Client: The target is the gliding motility-associated lipoprotein GldH from Phaeodactylibacter: MHFCFSWFRSGMLIVLLTTGLLSFSSCGPNYIFNTEKEIPETGWAYDEPVSFSFEVEDTTKIYNLWLEVGHTSSYSNQNLYTRIQTIFPDGNELSEVVSLELADKGGQWLGACSGQECALKVPLQTGTYFNQIGEYTLEMEQYTRRDSLKEVRNLRFMVEDTGIRR

The starting nanobody, numbered sequentially, is: QLQLVESGGGLVQPGGSLRLSCEASGFTLSGDTVYWYRQAPGKQRELVAFIASGGFTDYADSVKGRFTISRDNAKNTVYLQMNSLRPEDTAIYYCAKPEGFIGNPEQYWGKGTPVTVSS

A model of the two together, with the target as the first chain:
Amino acid sequence: MHFCFSWFRSGMLIVLLTTGLLSFSSCGPNYIFNTEKEIPETGWAYDEPVSFSFEVEDTTKIYNLWLEVGHTSSYSNQNLYTRIQTIFPDGNELSEVVSLELADKGGQWLGACSGQECALKVPLQTGTYFNQIGEYTLEMEQYTRRDSLKEVRNLRFMVEDTGIRR
Amino acid sequence: QLQLVESGGGLVQPGGSLRLSCEASGFTLSGDTVYWYRQAPGKQRELVAFIASGGFTDYADSVKGRFTISRDNAKNTVYLQMNSLRPEDTAIYYCAKPEGFIGNPEQYWGKGTPVTVSS
């Protein structure tokens, strides 16, 4: 940051500003996958899983896997049970039911809320690696007792390259 | 170091009950999903029940209403209460927990505890 302000020559300022802007634009997390899916206004039906497919090209890198949940403030529980099925590149499958904690024990939303809309980024797995190169598919289903869940608005799945190798 | 140890198996008559225990050593189970599997002679290993973080439970259709999975965090233990046992429940019972389910999908397994249901 201090370098950008110390170089105020006309020609070099233009070059340094463009170089500084390019450097500045590359400062955030390195996502190899970052995709959001909207839930229909009819709700998240129990038999309509949300699907994400992403490619892994390097089994030596360490990744963080994130899920962001957009929900309304009218959601009635502290947690959201979600079944996540992973379909691996070789066609094998593994399924887990996770508890997404949306509120603390006192009932306060953990996410960032604006009006009646809240968003919470939760870790699914951190500091992990992939054993196979190829396409992975995640099928996410709401695992509540409801036929359709209207209080969930969107899901974002993110795969972050940590820059660390194993 | 890191171990799951099953106990509580044995010989029981049809209609009887057993409580299986899965105790973790070297790590804490309270935030993890824990599975119970069984493998009968000559058959593939099958899922029996699981308990997720936060306490959600589910069961195979063959054991619903007869088996109950529970967790005692103070004892670092997951239980499988097996009631109304049938000869078809005869198997080696294993507890398992995943290392990961998207990345690094290795699972920790116990050595198993045998259950025999016979008159």

Consultant: All structures and binding changes here are computed predictions, not measurements.

Client: Round one is F56L+N104S. Binder Phe56 touches target Tyr81, Val97 and Tyr143, while Asn104 hydrogen-bonds to target Tyr129.

Consultant: The pair is predicted to weaken binding, so the starting design remains the current lead. No reliable pose emerges to explain why.

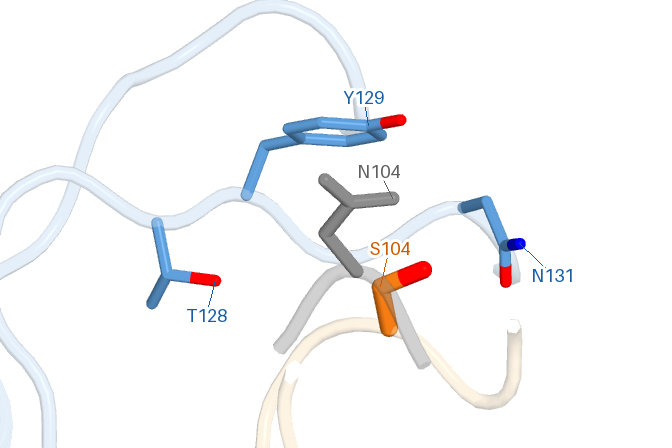
N104S near target Thr128, Tyr129 and Asn131, with the old side chain gray, the new orange and target residues blue. Only one of the repeated predictions is pictured each time, with dashes for its possible hydrogen bonds; the text counts only contacts that most of the models share.

Client: What about F56L+G103T+N104S? Binder Gly103 makes a backbone hydrogen bond to target Gln125.

Consultant: This is predicted to be beneficial and becomes the current lead. Thr103 hydrogen-bonds to target Gln125 and Thr128, packs against Thr128, Tyr129 and Phe130, and pairs backbones with Asn131. Only G103T separates this from round one, so threonine's hydroxyl and methyl probably suit this partly polar, partly aromatic patch.

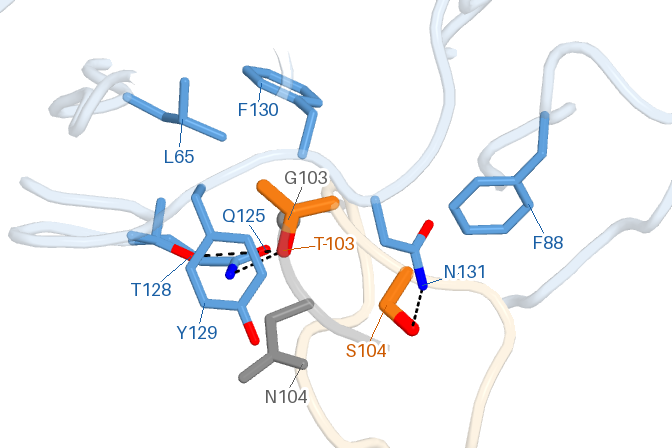
G103T+N104S beside target Gln125, Thr128, Tyr129, Phe130 and Asn131.

Client: Next is F101L+I102G+T103G. Besides Thr103, it replaces Phe101, against target Ile84, Glu96 and Val98, and Ile102, against target Leu65, Leu124 and Leu138.

Consultant: It is predicted to be strongly deleterious, with no dependable pose. Shrinking three neighboring CDR3 side chains likely removes too much hydrophobic packing.

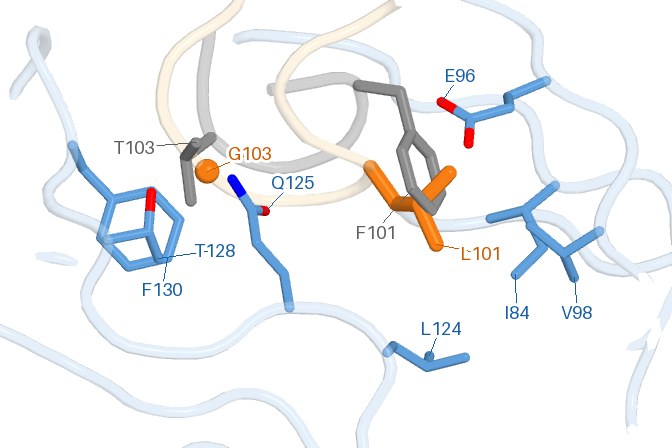
F101L+T103G with target Ile84, Val98, Thr128 and Phe130.

Client: And L56I+G100F+P105E? Binder Leu56 touches target Tyr81 and Tyr143, Gly100 grazes target Gln125, and Pro105 rests on target Phe88.

Consultant: Binding is predicted to weaken greatly. The pose is uncertain, but bulk at 100 or charge beside that aromatic ring could be responsible.

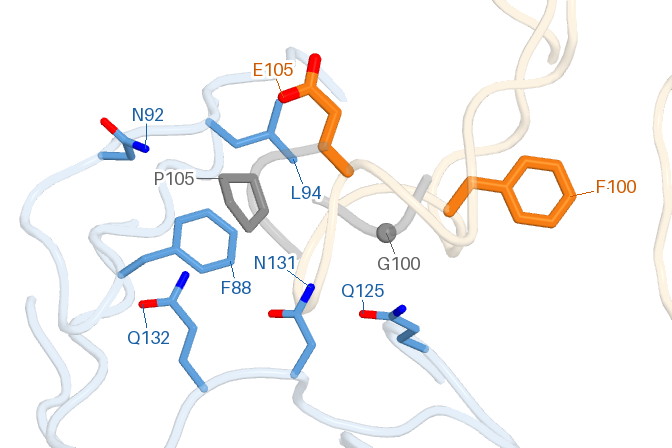
G100F+P105E near target Phe88, Leu94 and Gln125.

Client: How does T33S+G100N fare? It changes Gly100 again, plus Thr33, which hydrogen-bonds to target Glu96 and Val97.

Consultant: It is predicted to strengthen binding, and both mutations carry forward. Ser33 keeps the Glu96 bond, and Asn100 gains one to target Gln125, although binder Ile102 and Thr103 lose theirs to that residue. The new amide may help, but neither mutation is tested alone.

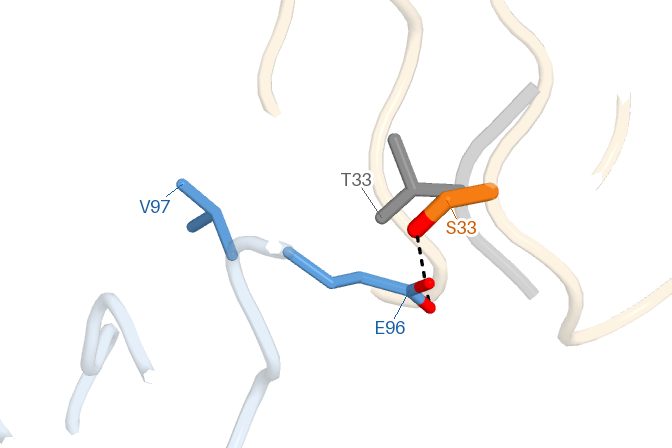
T33S beside target Glu96 and Val97.

Client: Then L56D+F101L? Leu56 lies against target Tyr81 and Tyr143, and Phe101 against target Ile84, Leu94, Glu96 and Val98.

Consultant: That is predicted to be highly deleterious, leaving no trustworthy pose. Aspartate may be costly to bury against aromatic rings, though leucine could contribute.

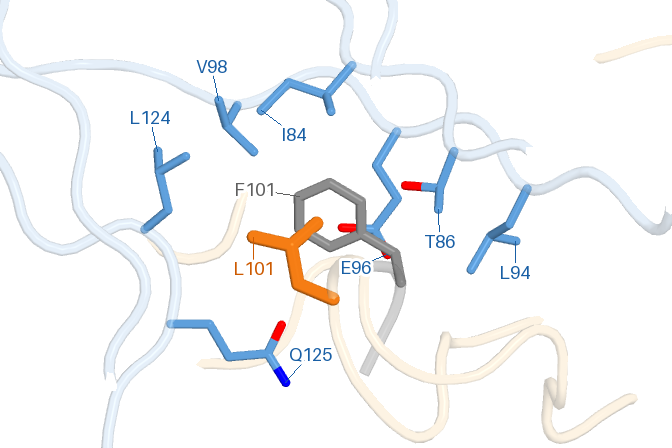
F101L among target Ile84, Leu94, Glu96 and Val98.

Client: Consider G54R+T103A. Gly54's backbone bonds to target Tyr81, and Thr103 contacts target Thr128 through Asn131.

Consultant: The combination is predicted to weaken binding. Arg54 adds contacts, including a salt bridge to target Glu101, but Ala103 retains only target Phe130. Losing threonine's network probably outweighs the gain.

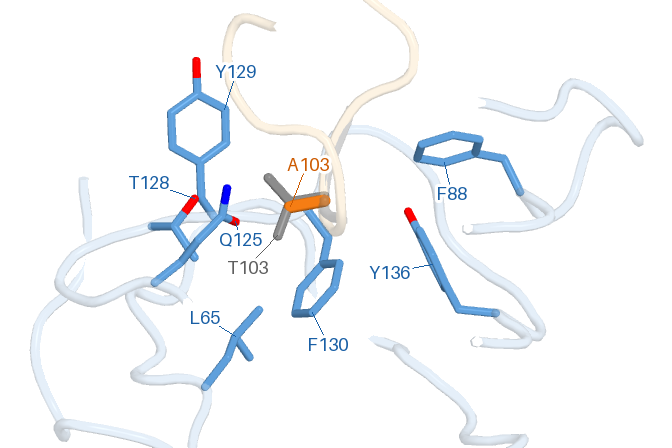
T103A near target Thr128, Tyr129 and Phe130.

Client: What of F101L+P105V, replacing the ring against target Ile84 and the proline against target Phe88?

Consultant: It is predicted to be roughly neutral, and the current lead stays. Leu101 touches target Glu96, Val98, Leu124 and Gln125, while Val105 keeps the Phe88 contact. Other hydrophobic residues seem acceptable here, suggesting that F101L's partners drive the earlier losses.

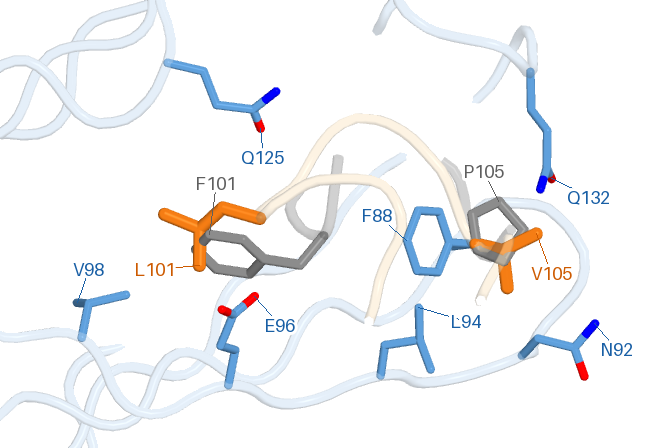
F101L+P105V with target Phe88, Glu96, Val98 and Gln125.

Client: Now Y35H+P98V. Binder Tyr35 hydrogen-bonds to target Ser95's backbone, and Pro98 leans on target Leu94.

Consultant: This round is predicted to be beneficial and supplies the current lead. Both new residues only brush the target. Elsewhere, backbone bonds form from binder Thr57 to target Arg145, and from binder Phe101 and Ile102 to target Gln125. Local contacts don't explain the gain; the binder may settle differently.

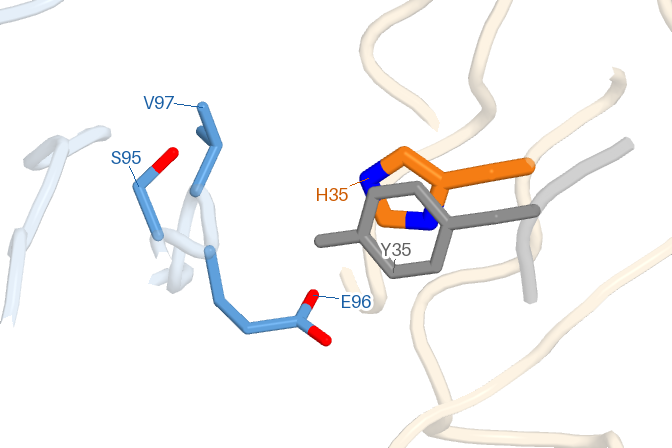
Y35H beside target Ser95, Glu96 and Val97.

Client: And F50Y+L56K+I102L? Phe50 touches target Val97 and Tyr143, Leu56 the target's Tyr81 and Tyr143, and Ile102 the target's leucine cluster.

Consultant: Together they are predicted to weaken binding sharply, without a convincing pose. All three alter nonpolar packing residues, so the blame cannot be divided.

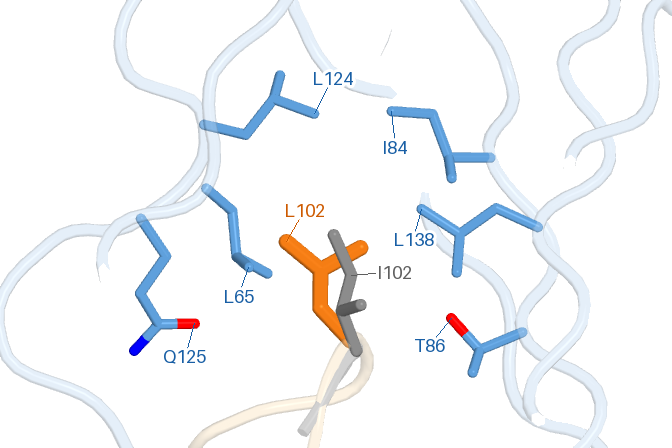
I102L among target Leu65, Leu124 and Leu138.

Client: What happens with G55S+F101D? Gly55 skims target Tyr81, while Phe101 covers target Ile84, Glu96 and Val98.

Consultant: It is predicted to be severely deleterious, and the pose is unresolved. Aspartate would put negative charge on a largely hydrophobic patch beside an acid, a plausible cause.

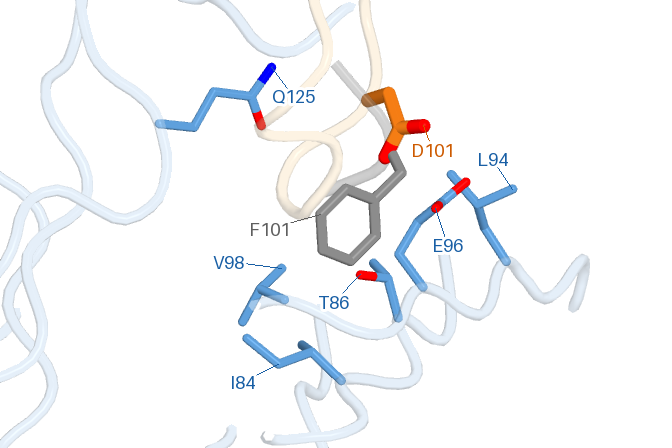
F101D near target Ile84, Leu94, Glu96 and Val98.

Client: And S53Y+F101D? Binder Ser53 lightly touches target Val97, Val98 and Ser99.

Consultant: Again binding is predicted to weaken greatly, with no reliable pose. The shared F101D is the main suspect, though it never appears alone.

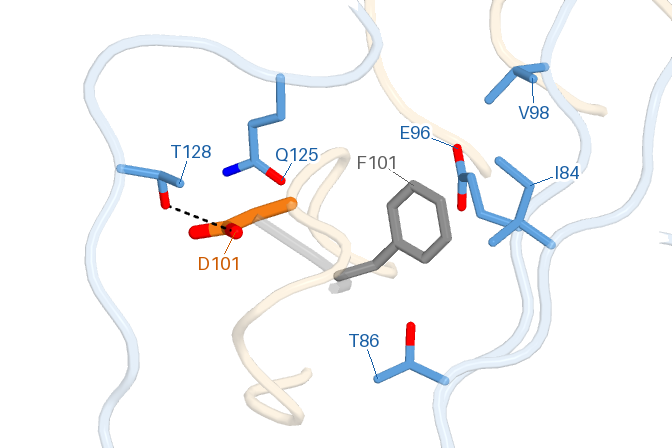
F101D with target Ile84, Thr86, Glu96 and Gln125.

Client: Next, S33R+V98L. Ser33 bonds to target Glu96, and the binder's Val98 grazes target Leu94 and Glu96.

Consultant: This is predicted to be strongly deleterious, with no credible pose. Arginine could in principle pair with the glutamate, but either larger side chain may lack room.

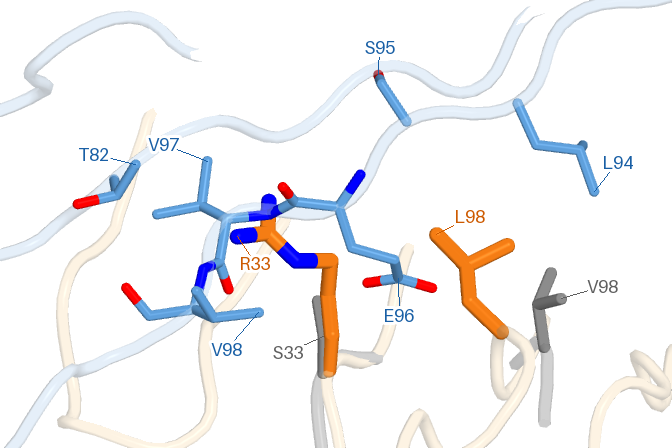
S33R+V98L laid onto the earlier design's pose, near target Leu94, Glu96 and Val97.

Client: How about A52I+L56V? Ala52 sits against target Val97, and Leu56 against target Tyr81 and Tyr143.

Consultant: The pair is predicted to weaken binding substantially. Ile52 keeps its contact, but Val56 loses Tyr143, and backbone bonds to target Tyr81 and Arg145 vanish. Branching near the backbone may displace CDR2.

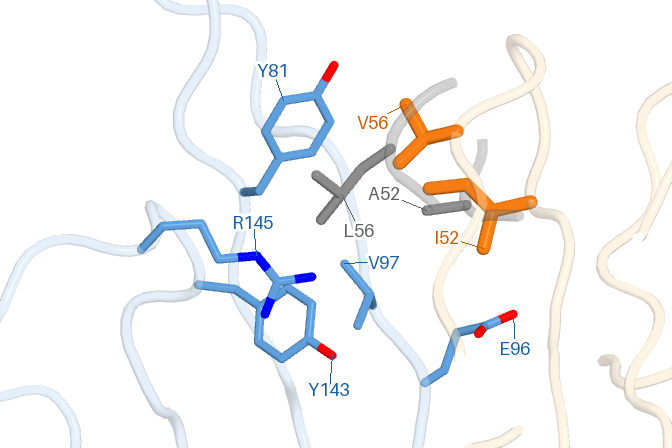
A52I+L56V beside target Tyr81, Val97, Tyr143 and Arg145.

Client: Then H35Y+L56I? It changes that same leucine, plus His35, which scarcely reaches target Ser95 and Glu96.

Consultant: It is predicted to be very deleterious. Tyr35 hydrogen-bonds to both, yet binder Ile56 and Phe50 miss target Tyr143, and the backbone bonds to target Tyr81 disappear. Again, CDR2 seems to fit less well.

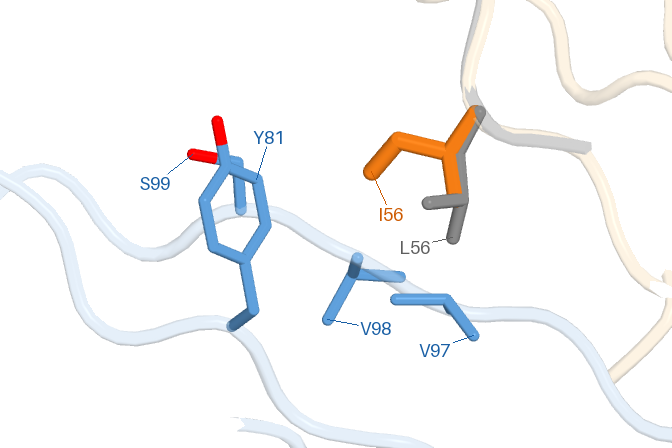
L56I near target Tyr81, Val97 and Val98, with the old binder laid onto the new pose.

Client: And T57E+D58K? Thr57's backbone bonds to target Arg145, and Asp58 hydrogen-bonds to target Tyr143.

Consultant: Binding is predicted to weaken greatly. Glu57 has no stable contact, Lys58 only grazes Tyr143, and binder Phe50 loses it too. Releasing this target loop probably explains the loss.

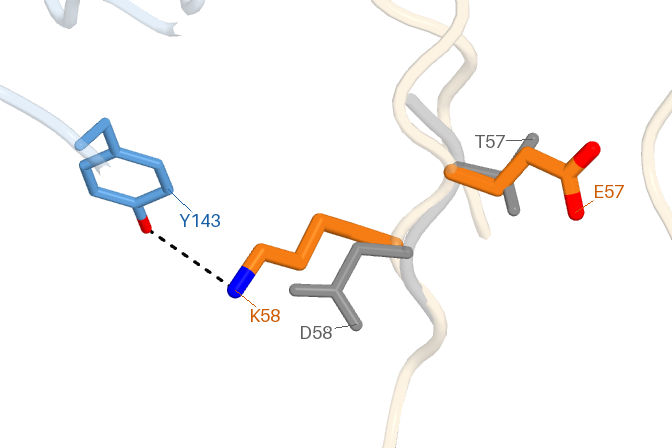
T57E+D58K near target Tyr143, with the old binder laid onto the new pose.

Client: Which design is best overall?

Consultant: The current lead from round nine, T33S+Y35H+F56L+P98V+G100N+G103T+N104S. Its interface is confidently modelled, and it is predicted to bind far better than the start: QLQLVESGGGLVQPGGSLRLSCEASGFTLSGDSVHWYRQAPGKQRELVAFIASGGLTDYADSVKGRFTISRDNAKNTVYLQMNSLRPEDTAIYYCAKVENFITSPEQYWGKGTPVTVSS

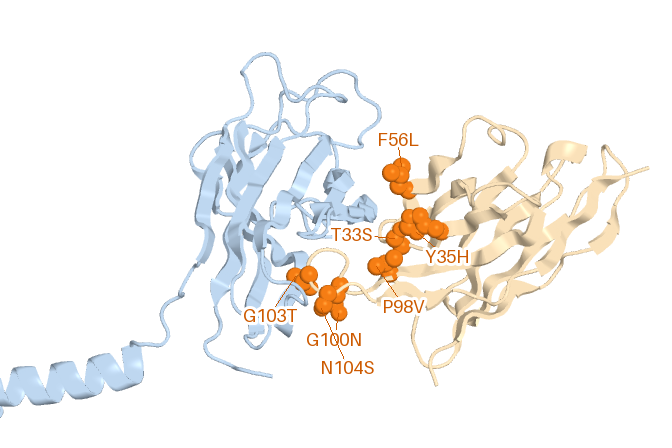
The final complex, target pale blue and binder pale orange, with side chains that differ from the start as orange spheres.

Client: What does this target want from a binder?

Consultant: In CDR3, the predictions favor hydrophobic side chains at 101, 102 and 105, facing target Val98, the leucine cluster and Phe88 respectively. Thr103 has the clearest support, combining packing with hydrogen bonds around target Thr128. In CDR2, they favor Phe50, Leu56 and Asp58 around target Tyr143, with backbone bonds to target Tyr81 and Arg145 intact. Small polar residues at binder 33 and 100 appear to suit target Glu96 and Gln125.

They disfavor charge at binder 56 or 101, glycines at 102 and 103, arginine at 33, valine or isoleucine at 56, and charge reversal at 58. Those warnings are inferences, since each comes from combined mutations.